Interviewer: What is the chemical problem at this site?

Designer: The target is a TNase-like domain-containing protein from Betaproteobacteria, and the binder is an antibody Fv. The contact surface mixes characters: a positively charged arginine, R78, sits close to a greasy patch of F81, A82 and L83, with acidic D85 alongside. A binder has to satisfy charge and bury oily surface within a few residues of each other.

Interviewer: Which sequences are we starting from?

Designer: Both are here, numbered sequentially along each chain.

Target: MRVRLAQIDAPEKRQAFGTRSRQALSALVFRQSVTVADAGRDRYGRVLGTVYVSGVNVNAEMVRQGMAWVYRQYATDRSLFALEDEARASRRGLWADPSPVPPWQFRRQ

Starting design: VH: EVKLVESGGGLVKPGGSLKLSCAASGFPLSSRWMSWVRQSPEKRLEWVAEVKAVSGKKYYPDTVTGRFTISRDNAKNILYLEMSSLRSEDTAMYYCTRVELLPGYALGEDYWGQGTLVTVSA VL: DILLTQSPASLSASVGETVTITCRASENIINNVAWYQQKQGKSPQLLVYNANRLIEGVPSRFSGSGSDTQFSLKINTLQPEDFGTYYCQHDKSYPPTFGGGTKLEIK

The predicted pose of the binder on its target:
């Protein structure tokens, strides 16, 4: 099943922190029952939503850990912006890099 | 200890301007999202401004956009609300608030000042 | 904007009674609801976040519940200090908005 996490953008597989981001997502959802809230579809037919595991917002947790960017063009959830600010200030995950490249910019290279 | 103290309220005529101040102590203003929330005479609460910690980006509801400006002086640890083109419906108690990121990714106004009263009357 | 509709607008109750205040959202906000208490002459205080989590120090006679669009604040065994006005607020998206308030008065 292909589910895209709404409002956030994780590093690409070949990008810095790409493997760590995928490992962090796996640690949250592997062998768990997930619930998808606010589900829709993107232009490629993937399910787009907010993923929950046992009441934990996985989209938010990825941002809190510094394993994904908030997709500022589309994001509306206030908590995501606050979590990104905290992760940046704490230099968590990808924010340990002083000049990280956003995944949308990396994709244009 | 965290403390927020508002000042600068008063009586002003429609079309007038005021600048509110909020002196913060116990934390650096630059480390937190800060907001202004007003309470009308009818006791309705309305969020009217926010400034983010790191980016400094500012947000306003449509009711005050273009008339209100939130700002801060990080060296003095003072938050401001500049209000212009004031209308009678802007009459309210204005509270300075700190936005806290709580467990479970909730946002809440965890500290409120005592408020400063703004009265807009002919 | 997300509209929060509180009911009742006012409520009279005696010390020792149990009351329930409701908050309905105009769209799904999952669990992004906070409850504030405002005592006469004071600023609001945060009581509950994420619909059902109590701020540290809030008495256990307070409880929040609900999800999606329907939320409640329950106060068991009312105490004299519980009278005042209660507001729900969502923190889902901009602008964060408040309900119209529920004034809880002593009977």
């Amino acid at each position: 099943m292909r589910v895209r996490l709404a409002q956030i953008d994780a590093p690409e597989k070949r990008q810095a922190f790409g493997t760590r981001s995928r490992q962090a997502l796996s640690a949250l959802v592997f062998r768990q029952s997930v619930t998808v809230a606010d589900a829709g579809r993107d232009r490629y037919g993937r399910v787009l939503g907010t993923v929950y595991v046992s009441g934990v917002n996985v989209n938010a947790e990825m941002v809190r850990q510094g394993m994904a960017w908030v997709y500022r063009q589309y994001a509306t959830d206030r908590s995501l912006f606050a979590l990104e600010d905290e992760a940046r200030a704490s230099r968590r995950g990808l924010w340990a890099d002083p000049s990280p490249v956003p995944p949308w910019q990396f994709r244009r290279q | 200890e965290v403390k927020l103290v508002e000042s600068g309220g008063g009586l002003v005529k429609p079309g007038g301007s005021l600048k509110l101040s909020c002196a913060a102590s116990g934390f650096p203003l630059s480390s937190r999202w800060m907001s202004w929330v007003r309470q009308s005479p009818e006791k309705r609460l309305e969020w009217v401004a926010e400034v983010k910690a790191v980016s400094g980006k500012k947000y306003y509801p449509d009711t005050v956009t273009g008339r209100f400006t939130i700002s801060r002086d990080n060296a003095k640890n003072i938050l401001y609300l500049e209000m212009s083109s004031l209308r009678s419906e802007d009459t309210a108690m204005y509270y300075c608030t700190r936005v806290e990121l709580l467990p479970g990714y909730a946002l809440g106004e965890d500290y409120w000042g005592q408020g400063t009263l703004v009265t807009v009357s002919a | 904007d997300i509209l929060l509709t509180q009911s009742p607008a006012s409520l009279s109750a005696s010390v020792g009674e149990t009351v329930t205040i409701t908050c309905r959202a105009s769209e799904n906000i999952i669990n992004n609801v906070a409850w504030y208490q405002q005592k006469q002459g004071k600023s609001p205080q945060l009581l509950v976040y994420n619909a059902n989590r109590l701020i540290e120090g809030v008495p256990s006679r307070f409880s929040g519940s609900g999800s999606d669009t329907q939320f409640s604040l329950k106060i068991n065994t009312l105490q004299p200090e519980d009278f005042g006005t209660y507001y729900c607020q969502h923190d889902k998206s901009y602008p964060p908005t408040f309900g119209g308030g529920t004034k809880l008065e002593i009977k």

Interviewer: How does the starting antibody meet that surface, and how far can we trust the picture?

Designer: In the model, H:W33 packs on the target's F81 and A82 and hydrogen-bonds to D85, while H:E50 forms a salt bridge with R78. H:L101, H:Y105 and H:L107 add heavy-chain loop contacts, and the light chain contributes mostly through its third loop. Structures and outcomes alike are computed: nothing has been measured in a lab, and each effect is called from how a structure prediction model scores the interface. Whether any of these designs really binds is unknown.

Interviewer: The first step is L:Y94M, in the third light-chain loop. What happens?

Designer: That swap is computed to be strongly unfavorable, so the baseline stays as it is. L:Y94 packs its ring on the target's R78. With methionine, the model no longer settles on a placement it trusts. Methionine is flexible and lacks both the ring and the hydroxyl, which may be why it is a poor stand-in beside an arginine.

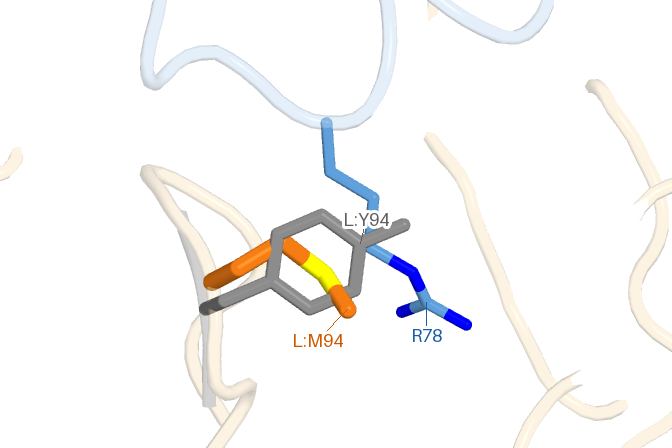
Close-up of L:Y94M beside the target's R78, with the old side chain in gray, the new one in orange and the target in blue. Here and below, any dashes link polar atoms that lie close in one sampled model; a bond that most other predictions lack is treated as absent in the text.

Interviewer: Next come two swaps in the third heavy-chain loop, H:L101Y/H:Y105Q.

Designer: Together they are computed to be strongly unfavorable, and neither is kept. Before the change, H:L101 packs on the target's A82 and L83, while H:Y105 packs on N57, A60, E61 and L83 and hydrogen-bonds to E61. The variant has no reliable pose, so its new contacts can't be read. One possible reason is that both swaps put more polar side chains against partly greasy surface, but this step can't say which one does the harm.

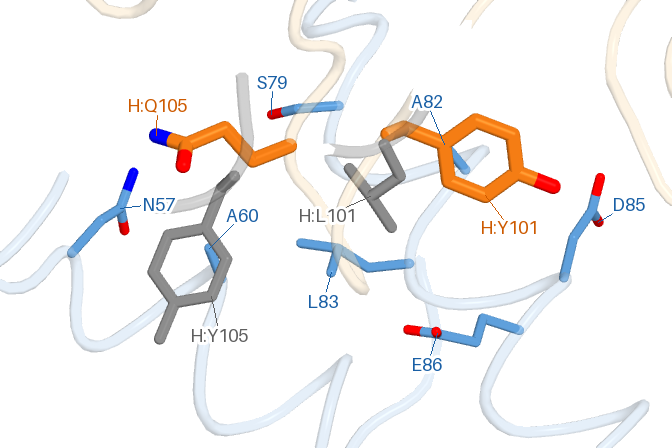
Close-up of H:L101Y/H:Y105Q laid onto the earlier design's pose, near the target's A60, A82 and L83.

Interviewer: What about L:I30Y, in the first light-chain loop?

Designer: This one is computed to be unfavorable, and the baseline is unchanged. L:I30 packs on the target's Y52, a small greasy contact at the edge of the interface. The tyrosine version isn't placed with confidence. Tyrosine is much larger than isoleucine, so crowding is a plausible cause, though the contacts don't prove it.

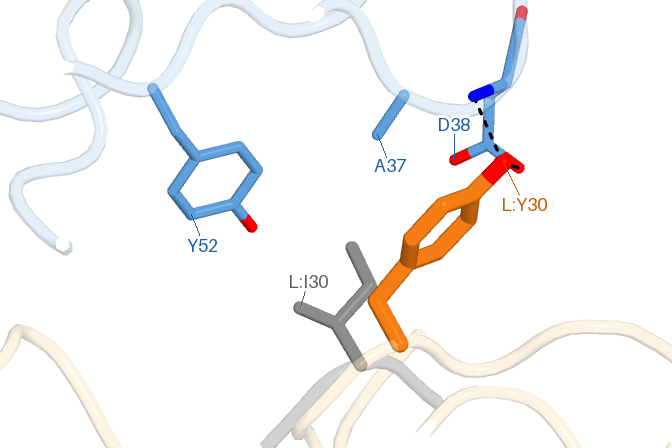
Close-up of L:I30Y near the target's A37, D38 and Y52.

Interviewer: Back to position 94 of the light chain, now with L:Y94F. That removes only a hydroxyl.

Designer: Even so, it is computed to be unfavorable, and tyrosine stays. The ring that packs on the target's R78 is still there in phenylalanine, yet the model loses its grip on the pose. The ring alone seems not to be enough; the polar end of tyrosine may help next to a charged arginine.

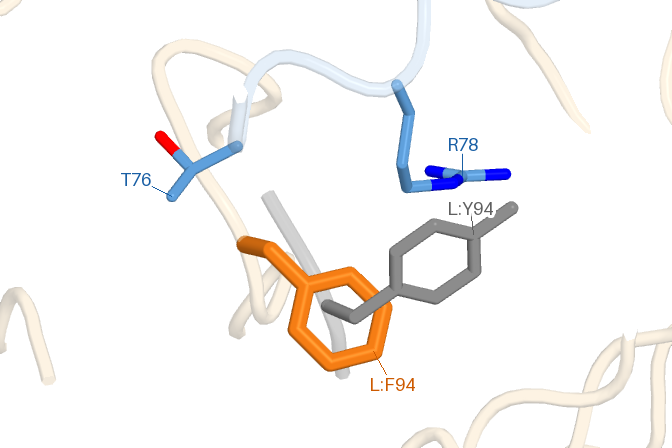
Close-up of L:Y94F near the target's T76 and R78.

Interviewer: And H:Y105E, on its own this time?

Designer: A strongly unfavorable swap, as computed, and it is dropped. H:Y105 packs around the target's N57, A60, E61 and L83, with a hydrogen bond to E61. Glutamate brings a negative charge towards E61, itself negative, so repulsion is a likely contributor. No dependable pose remains to show where the new side chain goes.

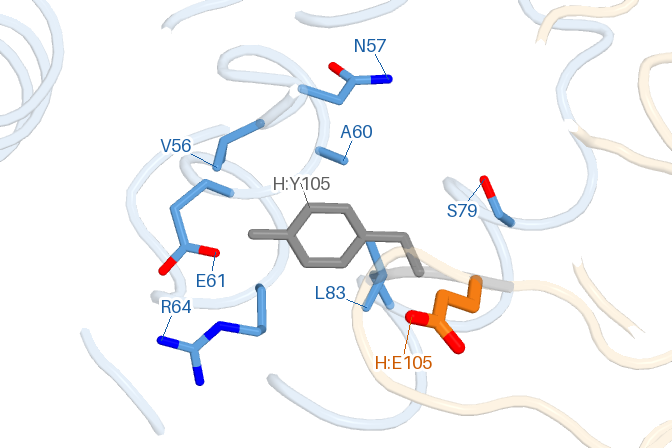
Close-up of H:Y105E near the target's A60, E61, R64 and L83.

Interviewer: The next swap, H:K52R, sits in the second heavy-chain loop and keeps the positive charge.

Designer: It is computed to be favorable, and arginine at 52 joins the baseline. The lysine makes only marginal contact with the target's F81; the arginine packs on it properly. Its larger, flatter end group probably covers an aromatic ring better. Elsewhere, H:L107 gains packing on A82, while H:Y105 gives up its packing on N57.

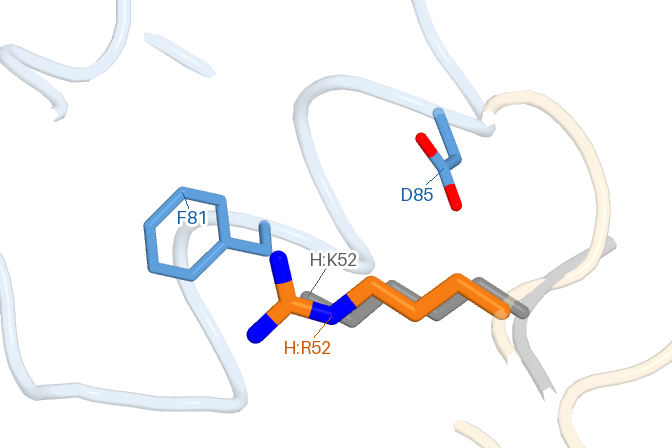
Close-up of H:K52R near the target's F81 and D85.

Interviewer: On that new baseline, L:D91L trades a charged side chain for a greasy one.

Designer: The result is computed to be strongly unfavorable, so the aspartate stays. L:D91 packs on the target's R78 and forms a salt bridge with it. Leucine can't carry that charge, which is the simplest explanation for the loss, and the variant's pose is too uncertain to reveal any compensating contact.

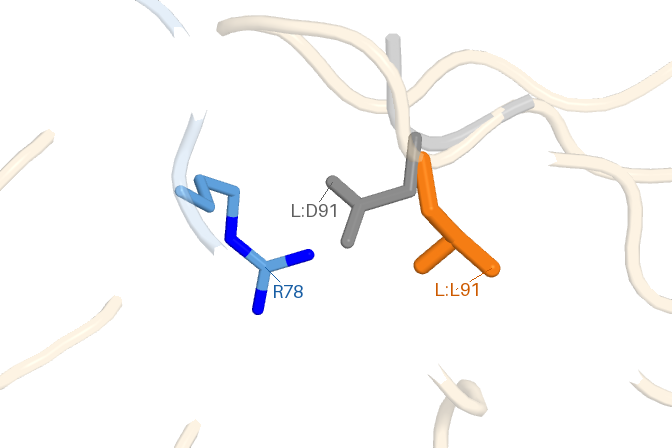
Close-up of L:D91L laid onto the earlier design's pose, near the target's R78.

Interviewer: Now a greasy pair in the third heavy-chain loop: H:L101F/H:Y105L.

Designer: Again strongly unfavorable by computation, and the baseline holds. H:L101 packs on the target's A82 and L83; H:Y105 packs on A60, E61, R64 and L83 and hydrogen-bonds to E61. Leucine at 105 can't make a side-chain hydrogen bond, and phenylalanine at 101 is bulkier than leucine. Either could matter, but the two are not separated, and the variant isn't confidently placed.

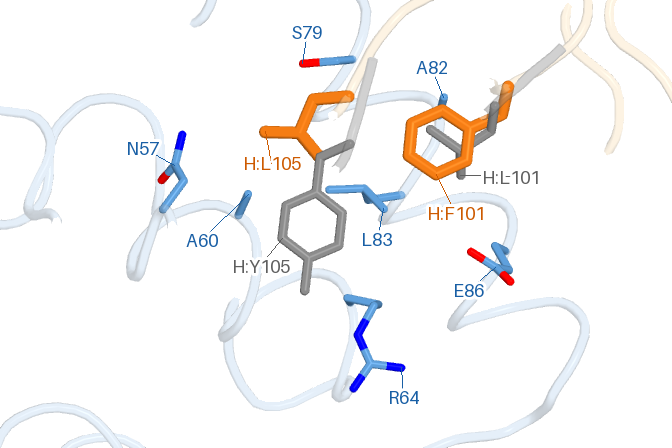
Close-up of H:L101F/H:Y105L near the target's A60, R64, A82 and L83.

Interviewer: The light chain next, with L:I30K/L:D91L.

Designer: This pair is computed to be strongly unfavorable, and neither swap is carried forward. L:I30 packs on the target's A37 and Y52, and L:D91 holds its salt bridge with R78. Since L:D91L alone already fares about this badly on the same baseline, the step says little about lysine at 30. Here too the model offers no pose worth interpreting.

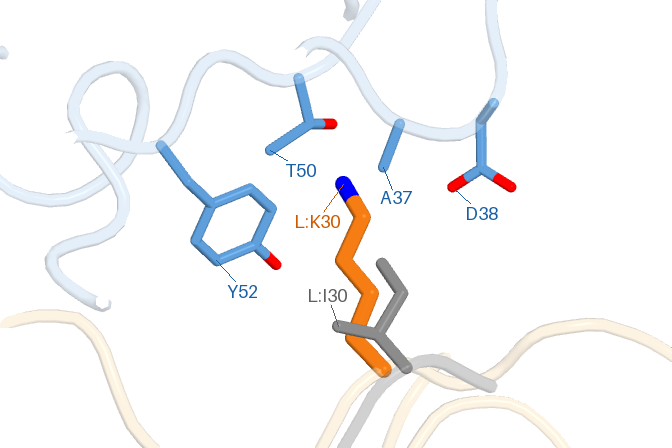
Close-up of L:I30K laid onto the earlier design's pose, near the target's A37, D38 and Y52.

Interviewer: The next step combines H:Y105G with L:D91L.

Designer: Together they are computed to be favorable, and both enter the baseline. The glycine gives up nearly all of the tyrosine's contacts, keeping only slight ones with the target's S79 and L83. The leucine loses the salt bridge with R78, but its backbone now hydrogen-bonds to R78, as does the backbone of L:K92. H:L107's packing on A82 and a backbone bond from L:Y94 to T76 disappear.

Interviewer: So why does L:D91L work here?

Designer: The contacts don't settle it. With tyrosine at H:105 the same swap is strongly unfavorable, so its effect depends on context. Removing the bulky tyrosine may let the loops resettle, but H:Y105G is never tried alone, so it can't take the credit.

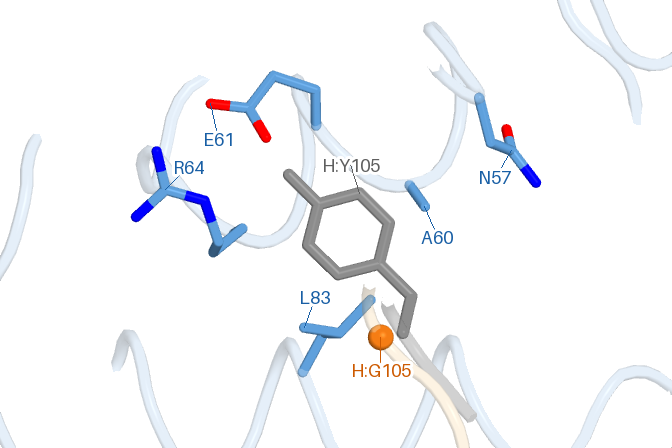
Close-up of H:Y105G near the target's A60, E61, R64 and L83.

Interviewer: Then H:L101I/L:Y94Q, one swap on each chain.

Designer: Computed to be neutral, so the baseline keeps leucine and tyrosine. H:I101 packs on the target's A82, L83 and E86 just as leucine does, which suits its similar size and greasiness. L:Q94 still packs on R78. The backbone bond from L:L91 to R78 is lost, and H:R52 now lies close to R78, like charge near like. Small opposing effects could be hidden in the pair.

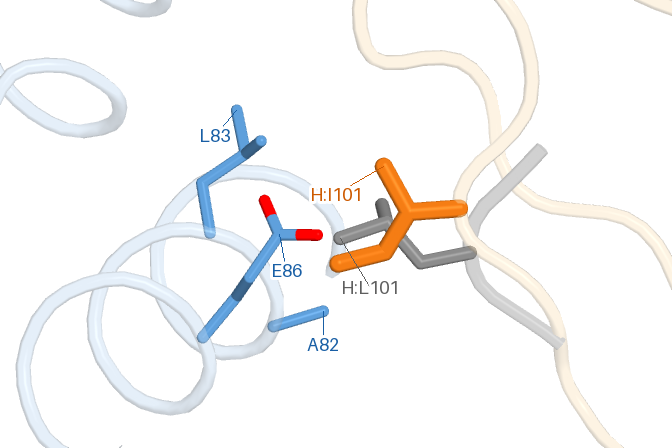
Close-up of H:L101I near the target's A82, L83 and E86.

Interviewer: What do H:K57E/L:R53S do? Both remove a positive charge.

Designer: The pair is computed to be favorable, and both swaps are kept. H:K57 has no steady contact with the target, whereas H:E57 forms a salt bridge with R72. That is a natural match of opposite charges. L:53 touches nothing steadily before or after, so the visible gain is at H:57, though the two swaps are not tested apart.

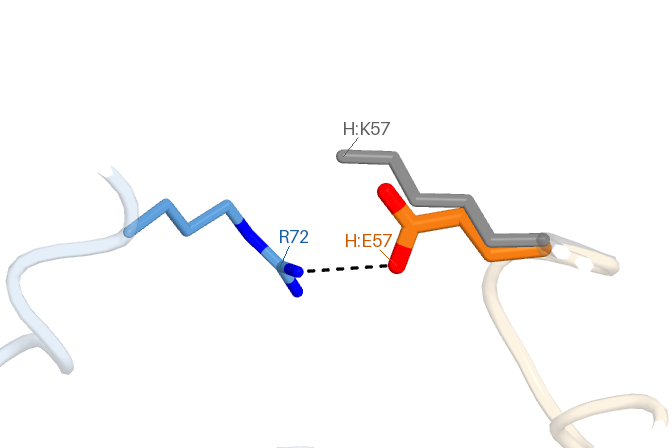
Close-up of H:K57E near the target's R72.

Interviewer: H:S55E is nearby in the same heavy-chain loop. How does it do?

Designer: It is computed to be favorable, and glutamate at 55 becomes part of the baseline. The serine makes no steady contact; the glutamate packs on the target's R88 and forms a salt bridge with it. A longer, negatively charged side chain facing an arginine is the likely reason.

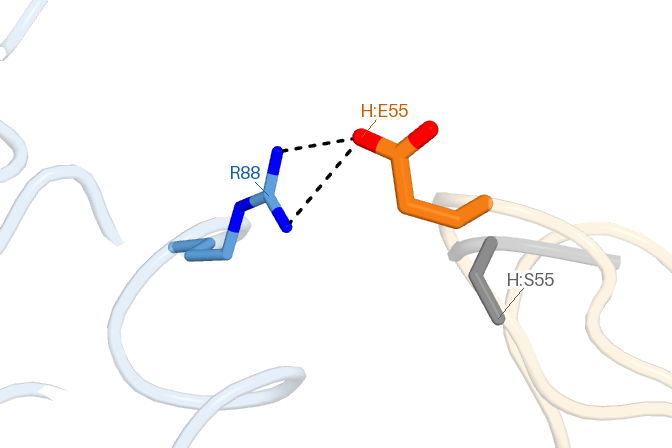
Close-up of H:S55E near the target's R88.

Interviewer: Next is H:V99D/H:G108A, which puts another acid in the third heavy-chain loop.

Designer: Strongly unfavorable, according to the computation, and the baseline stands. Yet H:D99 does gain a salt bridge with the target's R78, where valine has only slight contact. H:A108, like the glycine, touches nothing steadily. Meanwhile H:W33 loses its packing on R78, H:E55 its packing on R88, and H:L107 its packing on S79. Those losses may outweigh the new bridge, but the contacts don't fully explain so large a drop, or say which swap causes it.

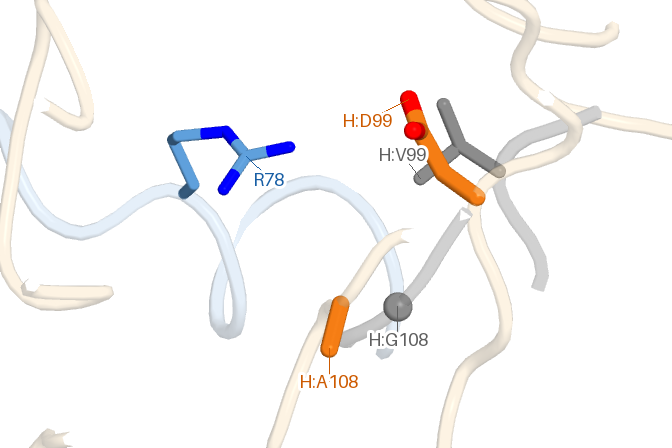
Close-up of H:V99D/H:G108A near the target's R78.

Interviewer: And L:S93T, a small change in the third light-chain loop?

Designer: No real difference is computed, so serine stays. Threonine packs on the target's T76, where serine makes only slight contact with T76 and R78, and L:K92 gains packing on D77. The extra methyl group probably adds too little surface to count.

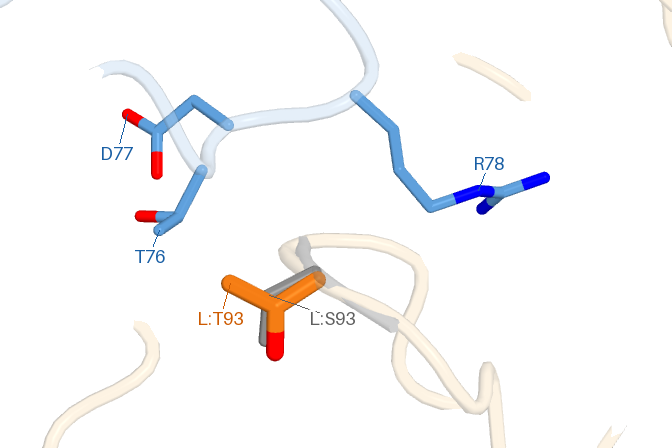
Close-up of L:S93T near the target's T76, D77 and R78.

Interviewer: What about its neighbor, L:K92I?

Designer: That swap is computed to be unfavorable, and lysine is retained. L:K92 forms a salt bridge with the target's D77, and its backbone hydrogen-bonds to the backbone of R78. Isoleucine keeps the backbone bond but has no charge to offer D77, which likely accounts for the loss.

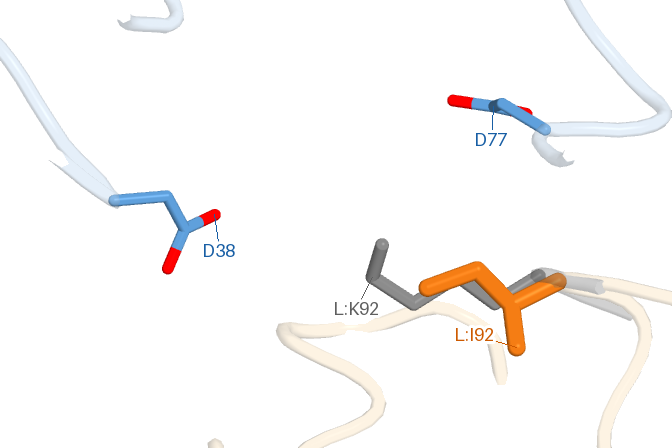
Close-up of L:K92I near the target's D38 and D77.

Interviewer: Which design comes out on top overall?

Designer: The baseline after H:S55E. It carries H:K52R, H:S55E, H:K57E, H:Y105G, L:R53S and L:D91L, and is predicted to be far better than the start, with moderate confidence in its interface.

Final design: VH: EVKLVESGGGLVKPGGSLKLSCAASGFPLSSRWMSWVRQSPEKRLEWVAEVRAVEGEKYYPDTVTGRFTISRDNAKNILYLEMSSLRSEDTAMYYCTRVELLPGGALGEDYWGQGTLVTVSA VL: DILLTQSPASLSASVGETVTITCRASENIINNVAWYQQKQGKSPQLLVYNANSLIEGVPSRFSGSGSDTQFSLKINTLQPEDFGTYYCQHLKSYPPTFGGGTKLEIK

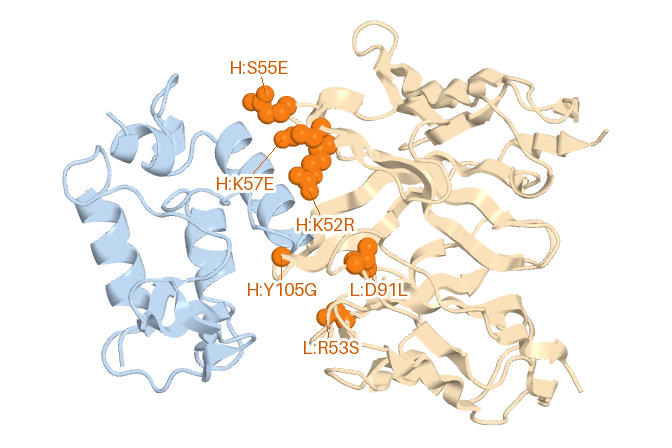
The whole final complex, with the target in pale blue, the binder in pale orange and the side chains that differ from the start as orange spheres.

Interviewer: So what does this target want from a binder?

Designer: The predictions favor acids facing its arginines: H:E50 on R78, H:E55 on R88 and, with the caveat of a paired step, H:E57 on R72. They favor a positive charge at L:92 to meet D77, and arginine at H:52 to cover F81. H:W33 and H:L107 also carry contacts in the final model, though neither is varied. At H:101, a medium-sized greasy side chain suits A82 and L83; leucine and isoleucine look interchangeable, while the aromatic swaps appear only in failing pairs.

Interviewer: And what should a designer avoid?

Designer: At L:94, avoid methionine or phenylalanine in place of tyrosine; glutamine seems tolerated, but only in a later background and alongside another swap. At L:30, tyrosine is disfavored. At H:105, glutamate is disfavored, and glycine is predicted to help only together with leucine at L:91, a leucine that does harm while the tyrosine remains. Nor is every added acid welcome: H:V99D gains its salt bridge in a step that still does far worse. The predictions favor matching charge where the rest of the interface stays in place.